Antibody edits against a bacterial DUF6980 protein

The target was a bacterial DUF6980 domain-containing protein, of which the sequence here may be a single domain. The binding site covered its N-terminal loop and the helical stretch that follows, and extended onto nearby loops and strands.

Target sequence: MTDFCCDQMAYDLNQICDMHPDRGDCPDALIARVNGGYGIMIHDGGSSVTTIAFCPWCGTKLPTADISD

The binder was an antibody Fv with this starting sequence: VH: QVQLVQSGAEVKKPGASVKVSCKASGYTFTYYPMNWVRQAPRQGLEWMGMIFPFFGKTLYAQKFKDRVTMTRDTSTSTVYMELSSLRSEDTAVYYCARLYDKYAYNGEDYWGQGTLVTVSS VL: DIVMTQTPLSLSVTPGQPASISCRSSESLLDFEGDNDLYWYLHKPGQPPQLLIYLASNRDSGVPDRFSGSGSGTDFTLKISRVEAEDVGVYYCMQDKKTPFTFGGGTKVEIK

Modelled complex:
């Protein structure tokens, strides 16, 4: 797998809501990139993200977050 | 290796429609949205809209929403842009583009060669 | 819509001299993941637009290091440290933070 683990992950990361043009405000957008890894966005008015180790659609193990300098 | 190959130039009369094709190769077609951008003579670049090939979802700039239709054929990895009710100001070079994608490991920017559409009476 | 304002409209540059192009957006381009969703393109006659800089400051593959991008939020700059003949064309900034994606009006760079 070169760029994305599956069609559903690729769609979620690249979609934009009509009603919420900024993806971060889009309630249908589930996945965010976090320090080189991935997380599920918590749409509670903040910017919280819960990290995940596996794709929720295809089950592929995801890259882990890089250590920040 | 990624290529976006567009259909040839078109000459149309006002009120007609044009359908431009963009065939993608060298990458997973369903992973990336495809954008359409045009440039009229002596003017800047103008984004028209995009299509997400996996579900066929489209987002159009408001200026074109009533006249543009974007479709895809996943079996041929081809995107189509149809612009109806053509006017002389629609004379432009039309580009398909896979724009930079920060979520992809190889999210590089690719453009088709452009399709000149000339609208004249 | 996010309005992208470029200055200057044109530059006439002696070969080997620096050039600087400004792009200002009507809204912050800083997205929720901390990236500035700003891109620089060079458009030469008869060719598709060529990406130079992505996410405000990163050079695209194969772009010479005389090109550099900087800025954050609403104010961005493209610099060419030494302009060469092959750099002639129209430069555009573009944002993809919000649809519709929008381009600046362009800056024409010519050799004097």
């Amino acid at each position: 797998m070169t760029d994305f683990c599956c069609d559903q992950m690729a769609y979620d990361l690249n979609q934009i809501c009509d009603m919420h043009p900024d993806r971060g405000d889009c309630p249908d957008a589930l996945i965010a990139r976090v320090n080189g890894g991935y997380g599920i966005m918590i749409h509670d008015g903040g910017s919280s993200v819960t990290t995940i180790a596996f794709c929720p659609w295809c089950g592929t193990k995801l890259p882990t977050a890089d250590i920040s300098d | 290796q990624v290529q976006l190959v567009q259909s040839g130039a078109e000459v149309k009369k006002p009120g007609a429609s044009v359908k431009v094709s963009c065939k993608a190769s060298g990458y997973t077609f369903t992973y990336y949205p495809m954008n359409w951008v045009r440039q009229a003579p002596r003017q800047g670049l103008e984004w028209m809209g995009m299509i997400f090939p996996f579900f066929g979802k489209t987002l159009y700039a408001q200026k074109f929403k009533d006249r543009v239709t974007m479709t895809r054929d996943t079996s041929t990895s081809t995107v189509y842009m149809e612009l109806s009710s053509l006017r002389s100001e629609d004379t432009a070079v039309y580009y398909c583009a896979r724009l930079y994608d920060k979520y992809a490991y190889n999210g590089e920017d690719y453009w088709g060669q452009g399709t000149l559409v000339t609208v004249s009476s | 819509d996010i309005v992208m304002t470029q200055t200057p409209l044109s530059l006439s540059v002696t070969p080997g001299q620096p050039a600087s192009i400004s792009c200002r957006s009507s809204e912050s381009l800083l997205d929720f993941e901390g990236d500035n969703d700003l891109y620089w393109y060079l458009h030469k006659p008869g060719q598709p637009p060529q990406l130079l800089i992505y996410l405000a400051s990163n050079r695209d593959s194969g772009v010479p290091d005389r090109f550099s991008g900087s800025g954050s939020g609403t104010d961005f700059t493209l610099k060419i440290s030494r302009v060469e003949a092959e750099d002639v064309g129209v430069y555009y900034c573009m944002q993809d933070k919000k649809t519709p994606f929008t381009f600046g009006g362009g800056t024409k760079v010519e050799i004097k």

Numbering runs sequentially along each chain rather than by an antibody scheme. Binder residues are marked heavy or light, and all others belong to the target. All structures and binding outcomes were computational estimates, and none was measured.

In the starting model, CDR-H1 lay against target Asp3, Phe4 and Asp7, while CDR-H2 covered Tyr11, Asn14 and Ile16. CDR-H3 reached from Asp3 and Phe4 across to Leu13 and Arg33, and the light chain met a patch that included Pro21, Asp22 and Ala32.

1. The heavy Phe55→Lys variant was built from the starting design and was predicted to be the stronger binder. Both side chains at this CDR-H2 position rested against target Tyr11. After the edit, neighbouring heavy Phe54 also reached Gln8 and Tyr11, and the backbone of heavy Lys102 hydrogen-bonded to Arg33. Removing one of two adjacent rings may have let the other settle against the helix. The edit was carried forward.

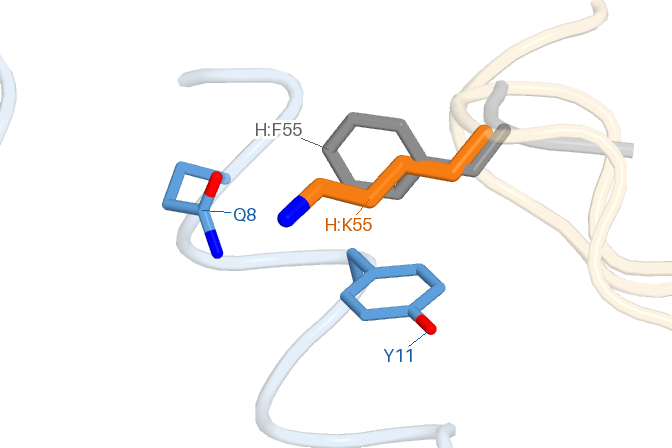
Heavy Phe55→Lys, with the old side chain in gray, the new one in orange, and target Gln8 and Tyr11 in blue. These views use one predicted model apiece and draw its polar contacts as dashes; the description keeps to bonds found in a majority of the models.

2. With heavy Phe52→His, predicted association was on par with the best design so far. The phenylalanine in CDR-H2 had touched target Tyr11, Asn14 and Gln15, whereas the smaller, more polar histidine kept only Tyr11. Among other shifts, heavy Lys57 traded a hydrogen bond to Gln15 for a salt bridge with Asp18, which may have offset the lost packing. The edit was not kept.

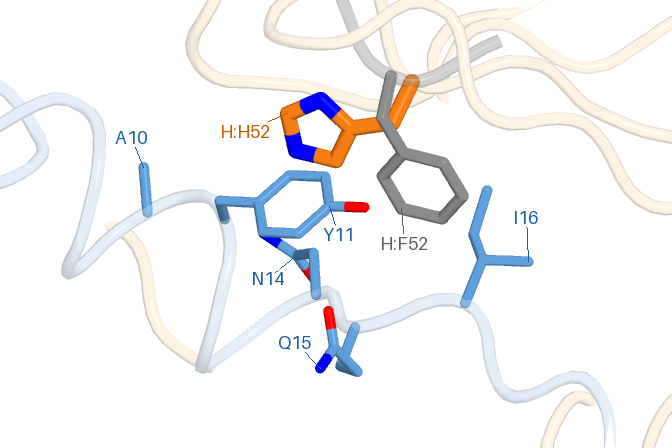
Heavy Phe52→His beside target Tyr11, Asn14 and Gln15.

3. Predicted affinity for heavy Pro33→Asp was compromised. The CDR-H1 proline had sat against target Asn14, which the aspartate only grazed, and heavy Phe52 lost contact with Gln15. A carboxylate is costly to strip of water unless it finds a good partner, so the new charge was a plausible cause. Proline stayed.

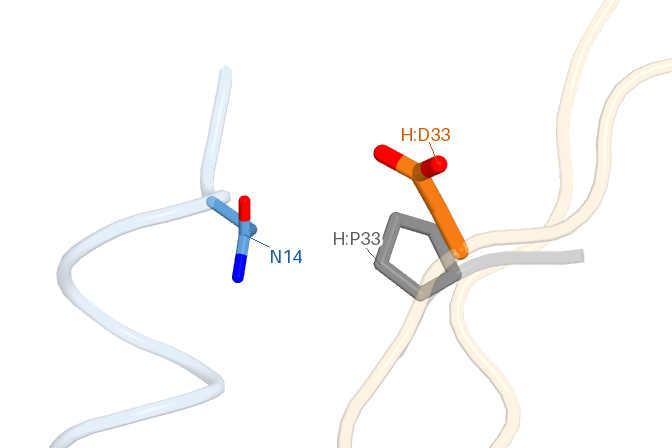
Heavy Pro33→Asp next to target Asn14.

4. Adding heavy Lys55→His/Tyr105→Val/Asn106→Gln and light Phe32→Thr was expected to weaken binding. Heavy His55 still met target Tyr11, and heavy position 106 remained at the fringe near Thr2. In CDR-H3, heavy Val105 kept Thr2 but lost Met1 and Asp3. In CDR-L1, light Thr32 hydrogen-bonded to Asp22 and left the nonpolar patch of Gly24, Ala32 and Met41. Heavy Lys57 also exchanged its hydrogen bonds to Gln15 and Ile16 for one to Tyr11. No single edit could be blamed, and all were dropped.

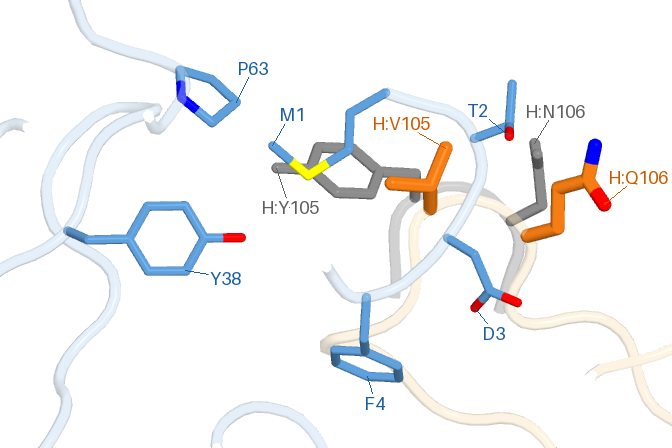
Heavy Tyr105→Val/Asn106→Gln near target Met1, Thr2, Asp3 and Phe4.

5. In the prediction, heavy Tyr31→Ile/Tyr32→Met/Leu59→Phe with light Lys98→Ile seemed to hurt binding badly. In CDR-H1, heavy Ile31 no longer reached target Cys6, and heavy Met32 kept Phe4 but lost the packing and hydrogen bond with Asp3. Heavy Phe59 held Ile16 without Asp18. Light Ile98 stayed on Pro21, although neighbouring light Lys97 lost its salt bridge with Asp22. New bonds to Asp3 from heavy Arg98 and the heavy Tyr105 backbone did not rescue the variant. Losing both tyrosines may have mattered, but this round could not separate the edits, and none was kept.

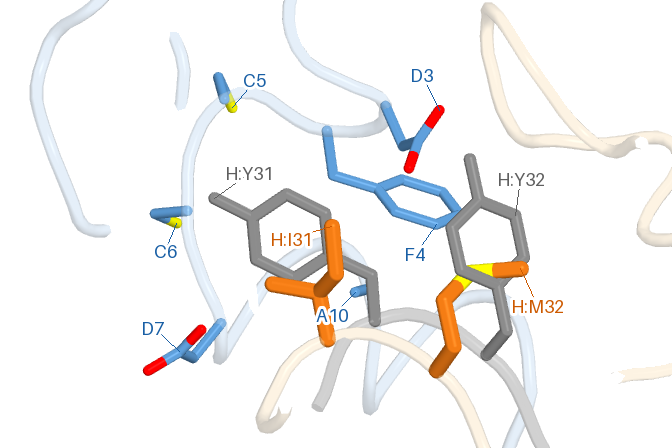
Heavy Tyr31→Ile/Tyr32→Met with target Asp3, Phe4, Cys6, Asp7 and Ala10.

6. The heavy Tyr105→Pro variant, built from the best design so far, was modelled as the stronger binder. Proline lay against target Met1, Thr2 and Asp3 just as tyrosine had, so the contacts did not explain the gain. Because its ring restricts backbone rotation, proline may have helped hold CDR-H3 in a suitable shape. It was carried forward alongside heavy Lys55.

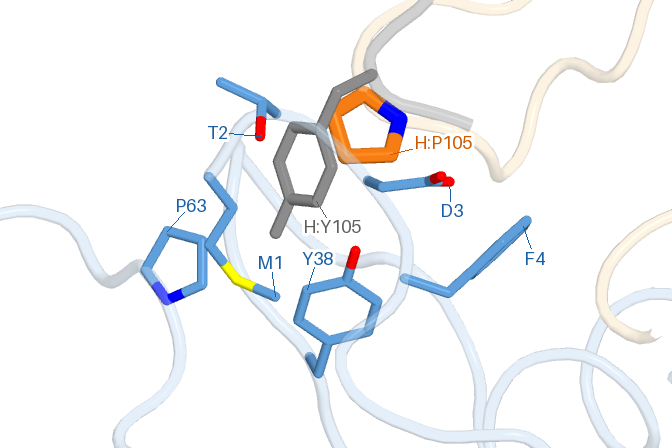
Heavy Tyr105→Pro beside target Met1, Thr2, Asp3 and Phe4.

7. For the binder carrying heavy Tyr32→Ile, computed association was disfavored relative to the best design so far. Tyrosine had covered target Asp3 and Phe4 and hydrogen-bonded to Asp3. Isoleucine, which is shorter and has no polar group, merely brushed Phe4. Heavy Thr28 picked up a hydrogen bond to Asp3 without making up the loss, suggesting that the ring's packing mattered too. Tyrosine was retained.

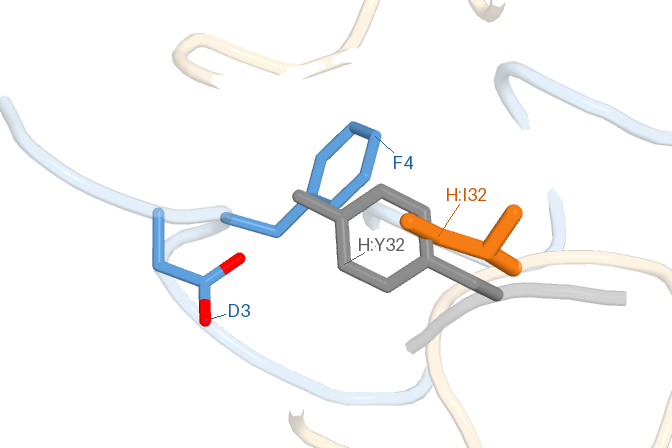
Heavy Tyr32→Ile with target Asp3 and Phe4.

8. Predicted affinity for heavy Phe52→Leu was essentially unaltered. Leucine preserved the contacts with target Tyr11, Asn14 and Gln15, and heavy Lys57 came to lie against Tyr11. This position apparently had no need of an aromatic ring. The best design so far stayed as it was.

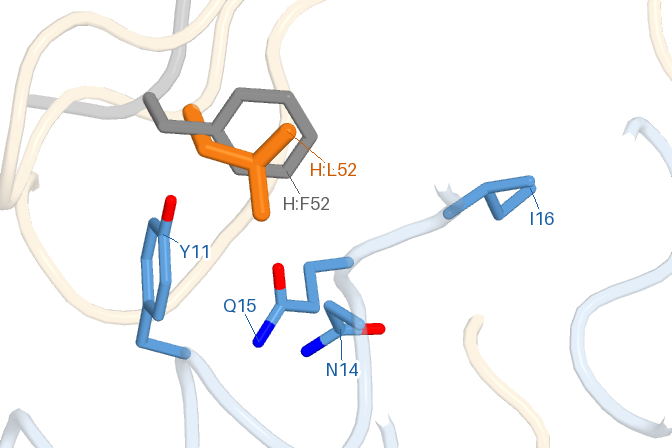
Heavy Phe52→Leu near target Tyr11, Asn14, Gln15 and Ile16.

9. Adding heavy Phe52→Leu/Tyr103→His and light Asp35→Ala/Phe101→Tyr was expected to tighten binding. In CDR-H3, heavy His103 kept the tyrosine's contacts with target Phe4 and Leu13 and added a hydrogen bond to the Leu13 backbone, as a ring containing nitrogen can. Packing against Arg33 gave way to a hydrogen bond from its own backbone, while heavy Lys102 lost its bond to that residue.

Light Ala35 in CDR-L1 gave up a salt bridge with Arg33, light Tyr101 in CDR-L3 stayed on Ile16, and heavy Leu52 kept the same partners. Elsewhere, heavy Pro105 reached Phe4, and light Thr99 formed a backbone-to-backbone hydrogen bond with Pro21. The new backbone bonds may have helped, but no edit could take individual credit, and heavy Leu52 alone had been neutral. All four were carried forward.

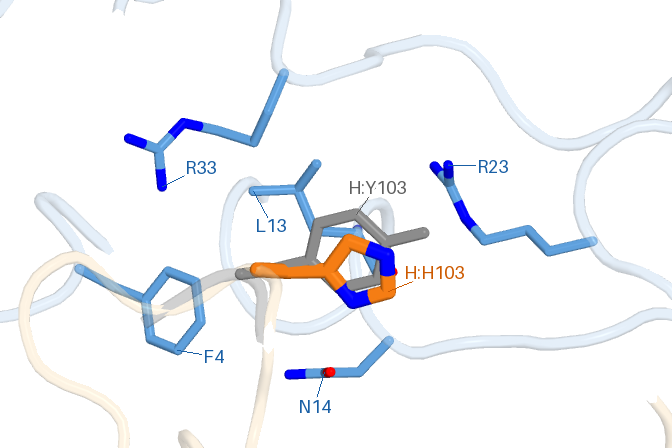
Heavy Tyr103→His among target Phe4, Leu13, Asn14, Arg23 and Arg33.

10. Heavy Thr28→Asn seemed binding-neutral in the prediction. The CDR-H1 threonine had scarcely reached target Asp3, while asparagine hydrogen-bonded to it. At the rim of an interface, such a bond often just replaces one to water, which could explain the lack of benefit. The edit was set aside.

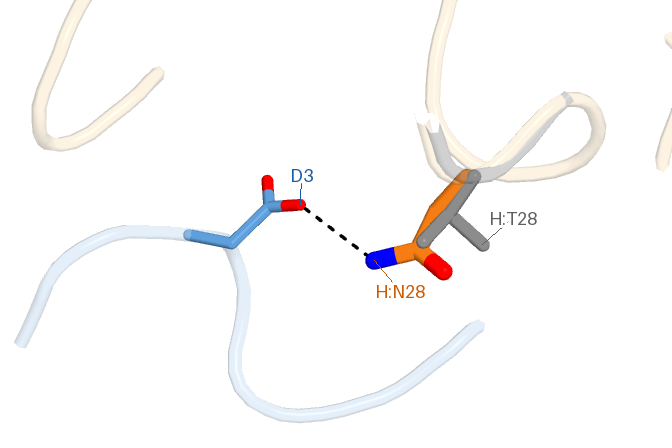
Heavy Thr28→Asn next to target Asp3.

11. The heavy Phe54→Tyr variant was predicted to bind neither more strongly nor more weakly than the best design so far. Either ring at this CDR-H2 position lay along target Asp7, Gln8 and Tyr11. The added hydroxyl found no hydrogen-bonding partner on the target, and phenylalanine stayed.

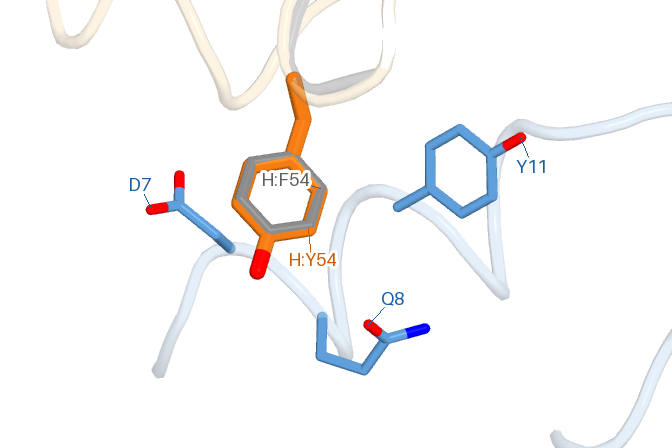
Heavy Phe54→Tyr with target Asp7, Gln8 and Tyr11.

12. With light Phe32→Leu, modelled association was level with the best design so far. Phenylalanine had spread across target Gly24, Ala32, Met41, Ser47 and Val49. Leucine kept only Ser47, and heavy His103 lost contact with Phe4. The contacts did not explain why so much lost packing cost so little. The edit was not adopted.

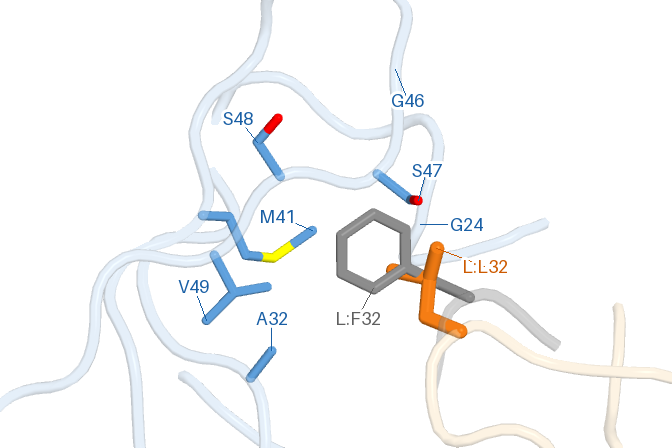
Light Phe32→Leu near target Gly24, Ala32, Met41, Ser47 and Val49.

13. Computed affinity for heavy Lys55→Val was about the same. Valine leaned on target Tyr11 as lysine had. That a small, uncharged residue served equally well suggested that the gain in round 1 came from removing phenylalanine more than from adding a charge. Lysine remained.

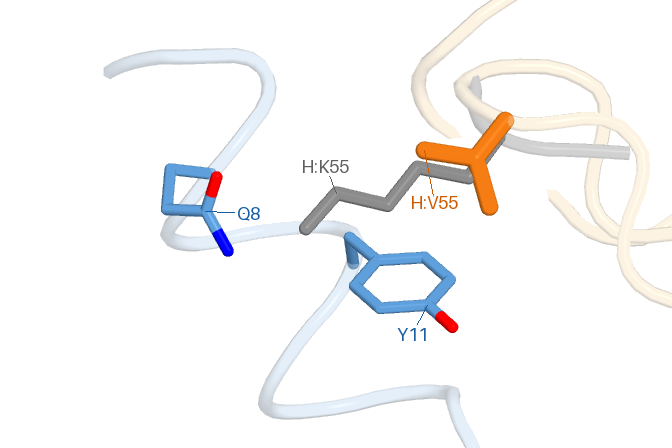
Heavy Lys55→Val beside target Gln8 and Tyr11.

14. Adding light Lys98→Arg was expected to make no real difference to binding. Both residues at this CDR-L3 position lay against target Pro21 and Asp22. Each offered a long, positively charged side chain beside an acidic loop, which probably made them interchangeable. The edit was left out.

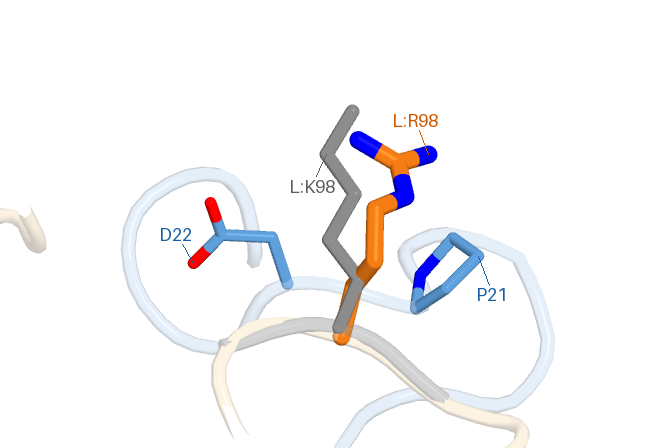
Light Lys98→Arg with target Pro21 and Asp22.

15. As modelled, heavy Tyr31→Gln/Pro33→Phe/His103→Tyr/Ala104→Ser seemed to hurt binding severely. Heavy Gln31 gained a hydrogen bond to the backbone of target Phe4, but lost Asp3, Cys6 and its own backbone bond to Asn14. The bulky heavy Phe33 reached Asn14 and Ile16, while heavy Met50 lost Ile16 and heavy Leu52 lost Asn14 and Gln15, a pattern suggestive of crowding. Heavy Tyr103 added packing against Arg23 and Arg33 but lacked the histidine's hydrogen bonds, and heavy Ser104 stayed on Phe4. The damage could not be assigned to one edit, and the set was discarded.

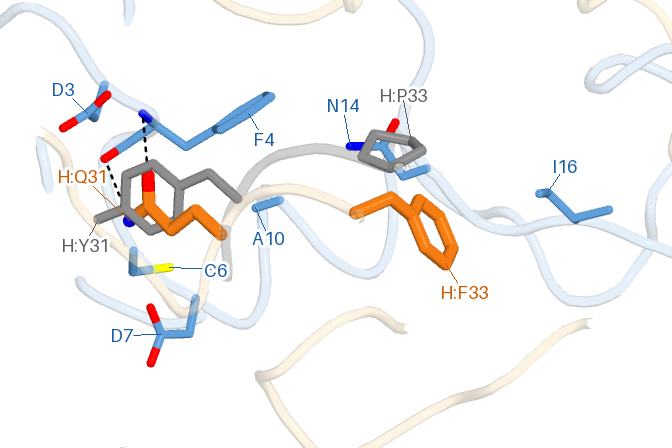
Heavy Tyr31→Gln/Pro33→Phe among target Asp3, Phe4, Cys6, Asn14 and Ile16.

16. The heavy Ala104→Pro variant was computed to be neither a stronger nor a weaker binder than the best design so far. This CDR-H3 proline kept target Phe4, added Asp3 and made a backbone hydrogen bond to Arg33. Heavy Lys102 and His103 gained backbone bonds to Arg33 and Tyr38, respectively, and a contact with Phe4 passed from heavy Pro105 to heavy Asp101. The extra contacts brought no evident advantage, and alanine stayed.

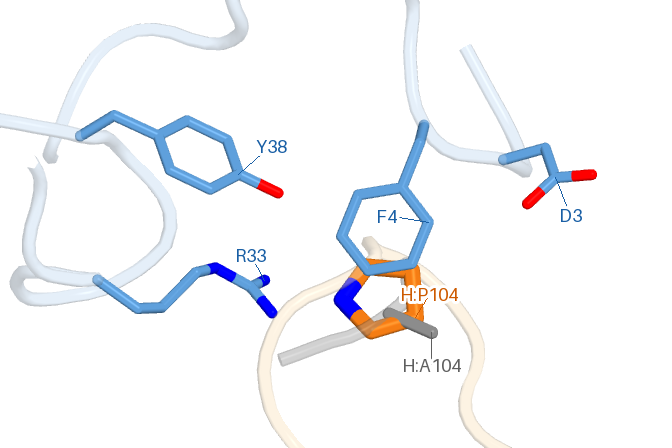
Heavy Ala104→Pro near target Asp3, Phe4, Arg33 and Tyr38.

17. For the binder carrying heavy Pro33→Ala, predicted association matched the best design so far. Alanine lost the contact with target Asn14 and made no other lasting one, while heavy Asp101 gained Phe4. The proline's contact thus appeared dispensable, supporting the inference that aspartate itself caused the penalty in round 3. The edit was not kept.

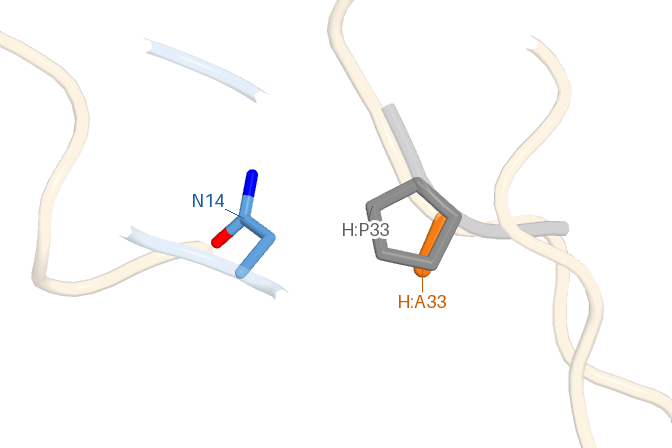
Heavy Pro33→Ala next to target Asn14.

The best design overall came from round 9 and was predicted to bind far better than the start. It carried heavy Phe52→Leu/Phe55→Lys/Tyr103→His/Tyr105→Pro and light Asp35→Ala/Phe101→Tyr.

Final sequence: VH: QVQLVQSGAEVKKPGASVKVSCKASGYTFTYYPMNWVRQAPRQGLEWMGMILPFKGKTLYAQKFKDRVTMTRDTSTSTVYMELSSLRSEDTAVYYCARLYDKHAPNGEDYWGQGTLVTVSS VL: DIVMTQTPLSLSVTPGQPASISCRSSESLLDFEGANDLYWYLHKPGQPPQLLIYLASNRDSGVPDRFSGSGSGTDFTLKISRVEAEDVGVYYCMQDKKTPYTFGGGTKVEIK

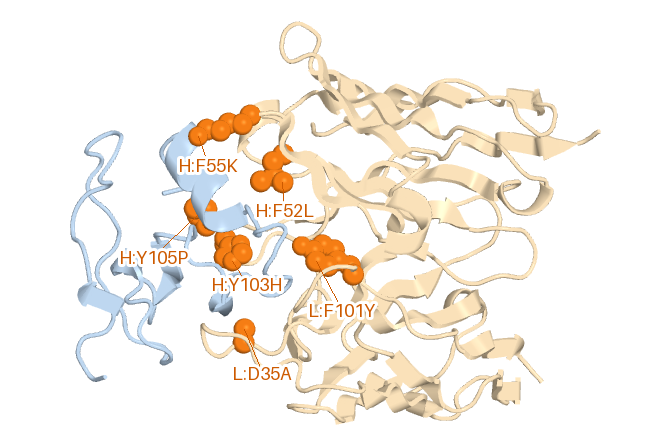
The whole final complex, with the target in pale blue, the binder in pale orange, and side chains that differ from the start as orange spheres.

Against this target, the predictions favored aromatic coverage of the N-terminal loop around Asp3 and Phe4. The clearest case was heavy Tyr32, which supplied both packing and a hydrogen bond. Heavy Tyr31 made broad contacts too, although it was only replaced in combinations. In CDR-H3, proline was favored over tyrosine at heavy 105, and heavy His103, a compact ring bonded to the target's backbone, belonged to a favored set of edits.

Along the helix, the predictions accepted phenylalanine or tyrosine at heavy 54, with a nonaromatic neighbour such as lysine or valine at heavy 55. Heavy 52 tolerated phenylalanine, leucine or histidine, and heavy 33 suited small, uncharged proline or alanine. The light chain completed the interface with light Tyr101 on target Ile16 and light Lys97 paired with target Asp22, and it tolerated conservative edits at light 32 and 98.

The predictions argued against isoleucine at heavy 32, aspartate at heavy 33, phenylalanine at heavy 55 and, less certainly, a bulky ring at heavy 33. They also gave no reason to pursue extra hydrogen bonds for their own sake, since those gained by editing heavy 28 and 104 left predicted binding about where it was.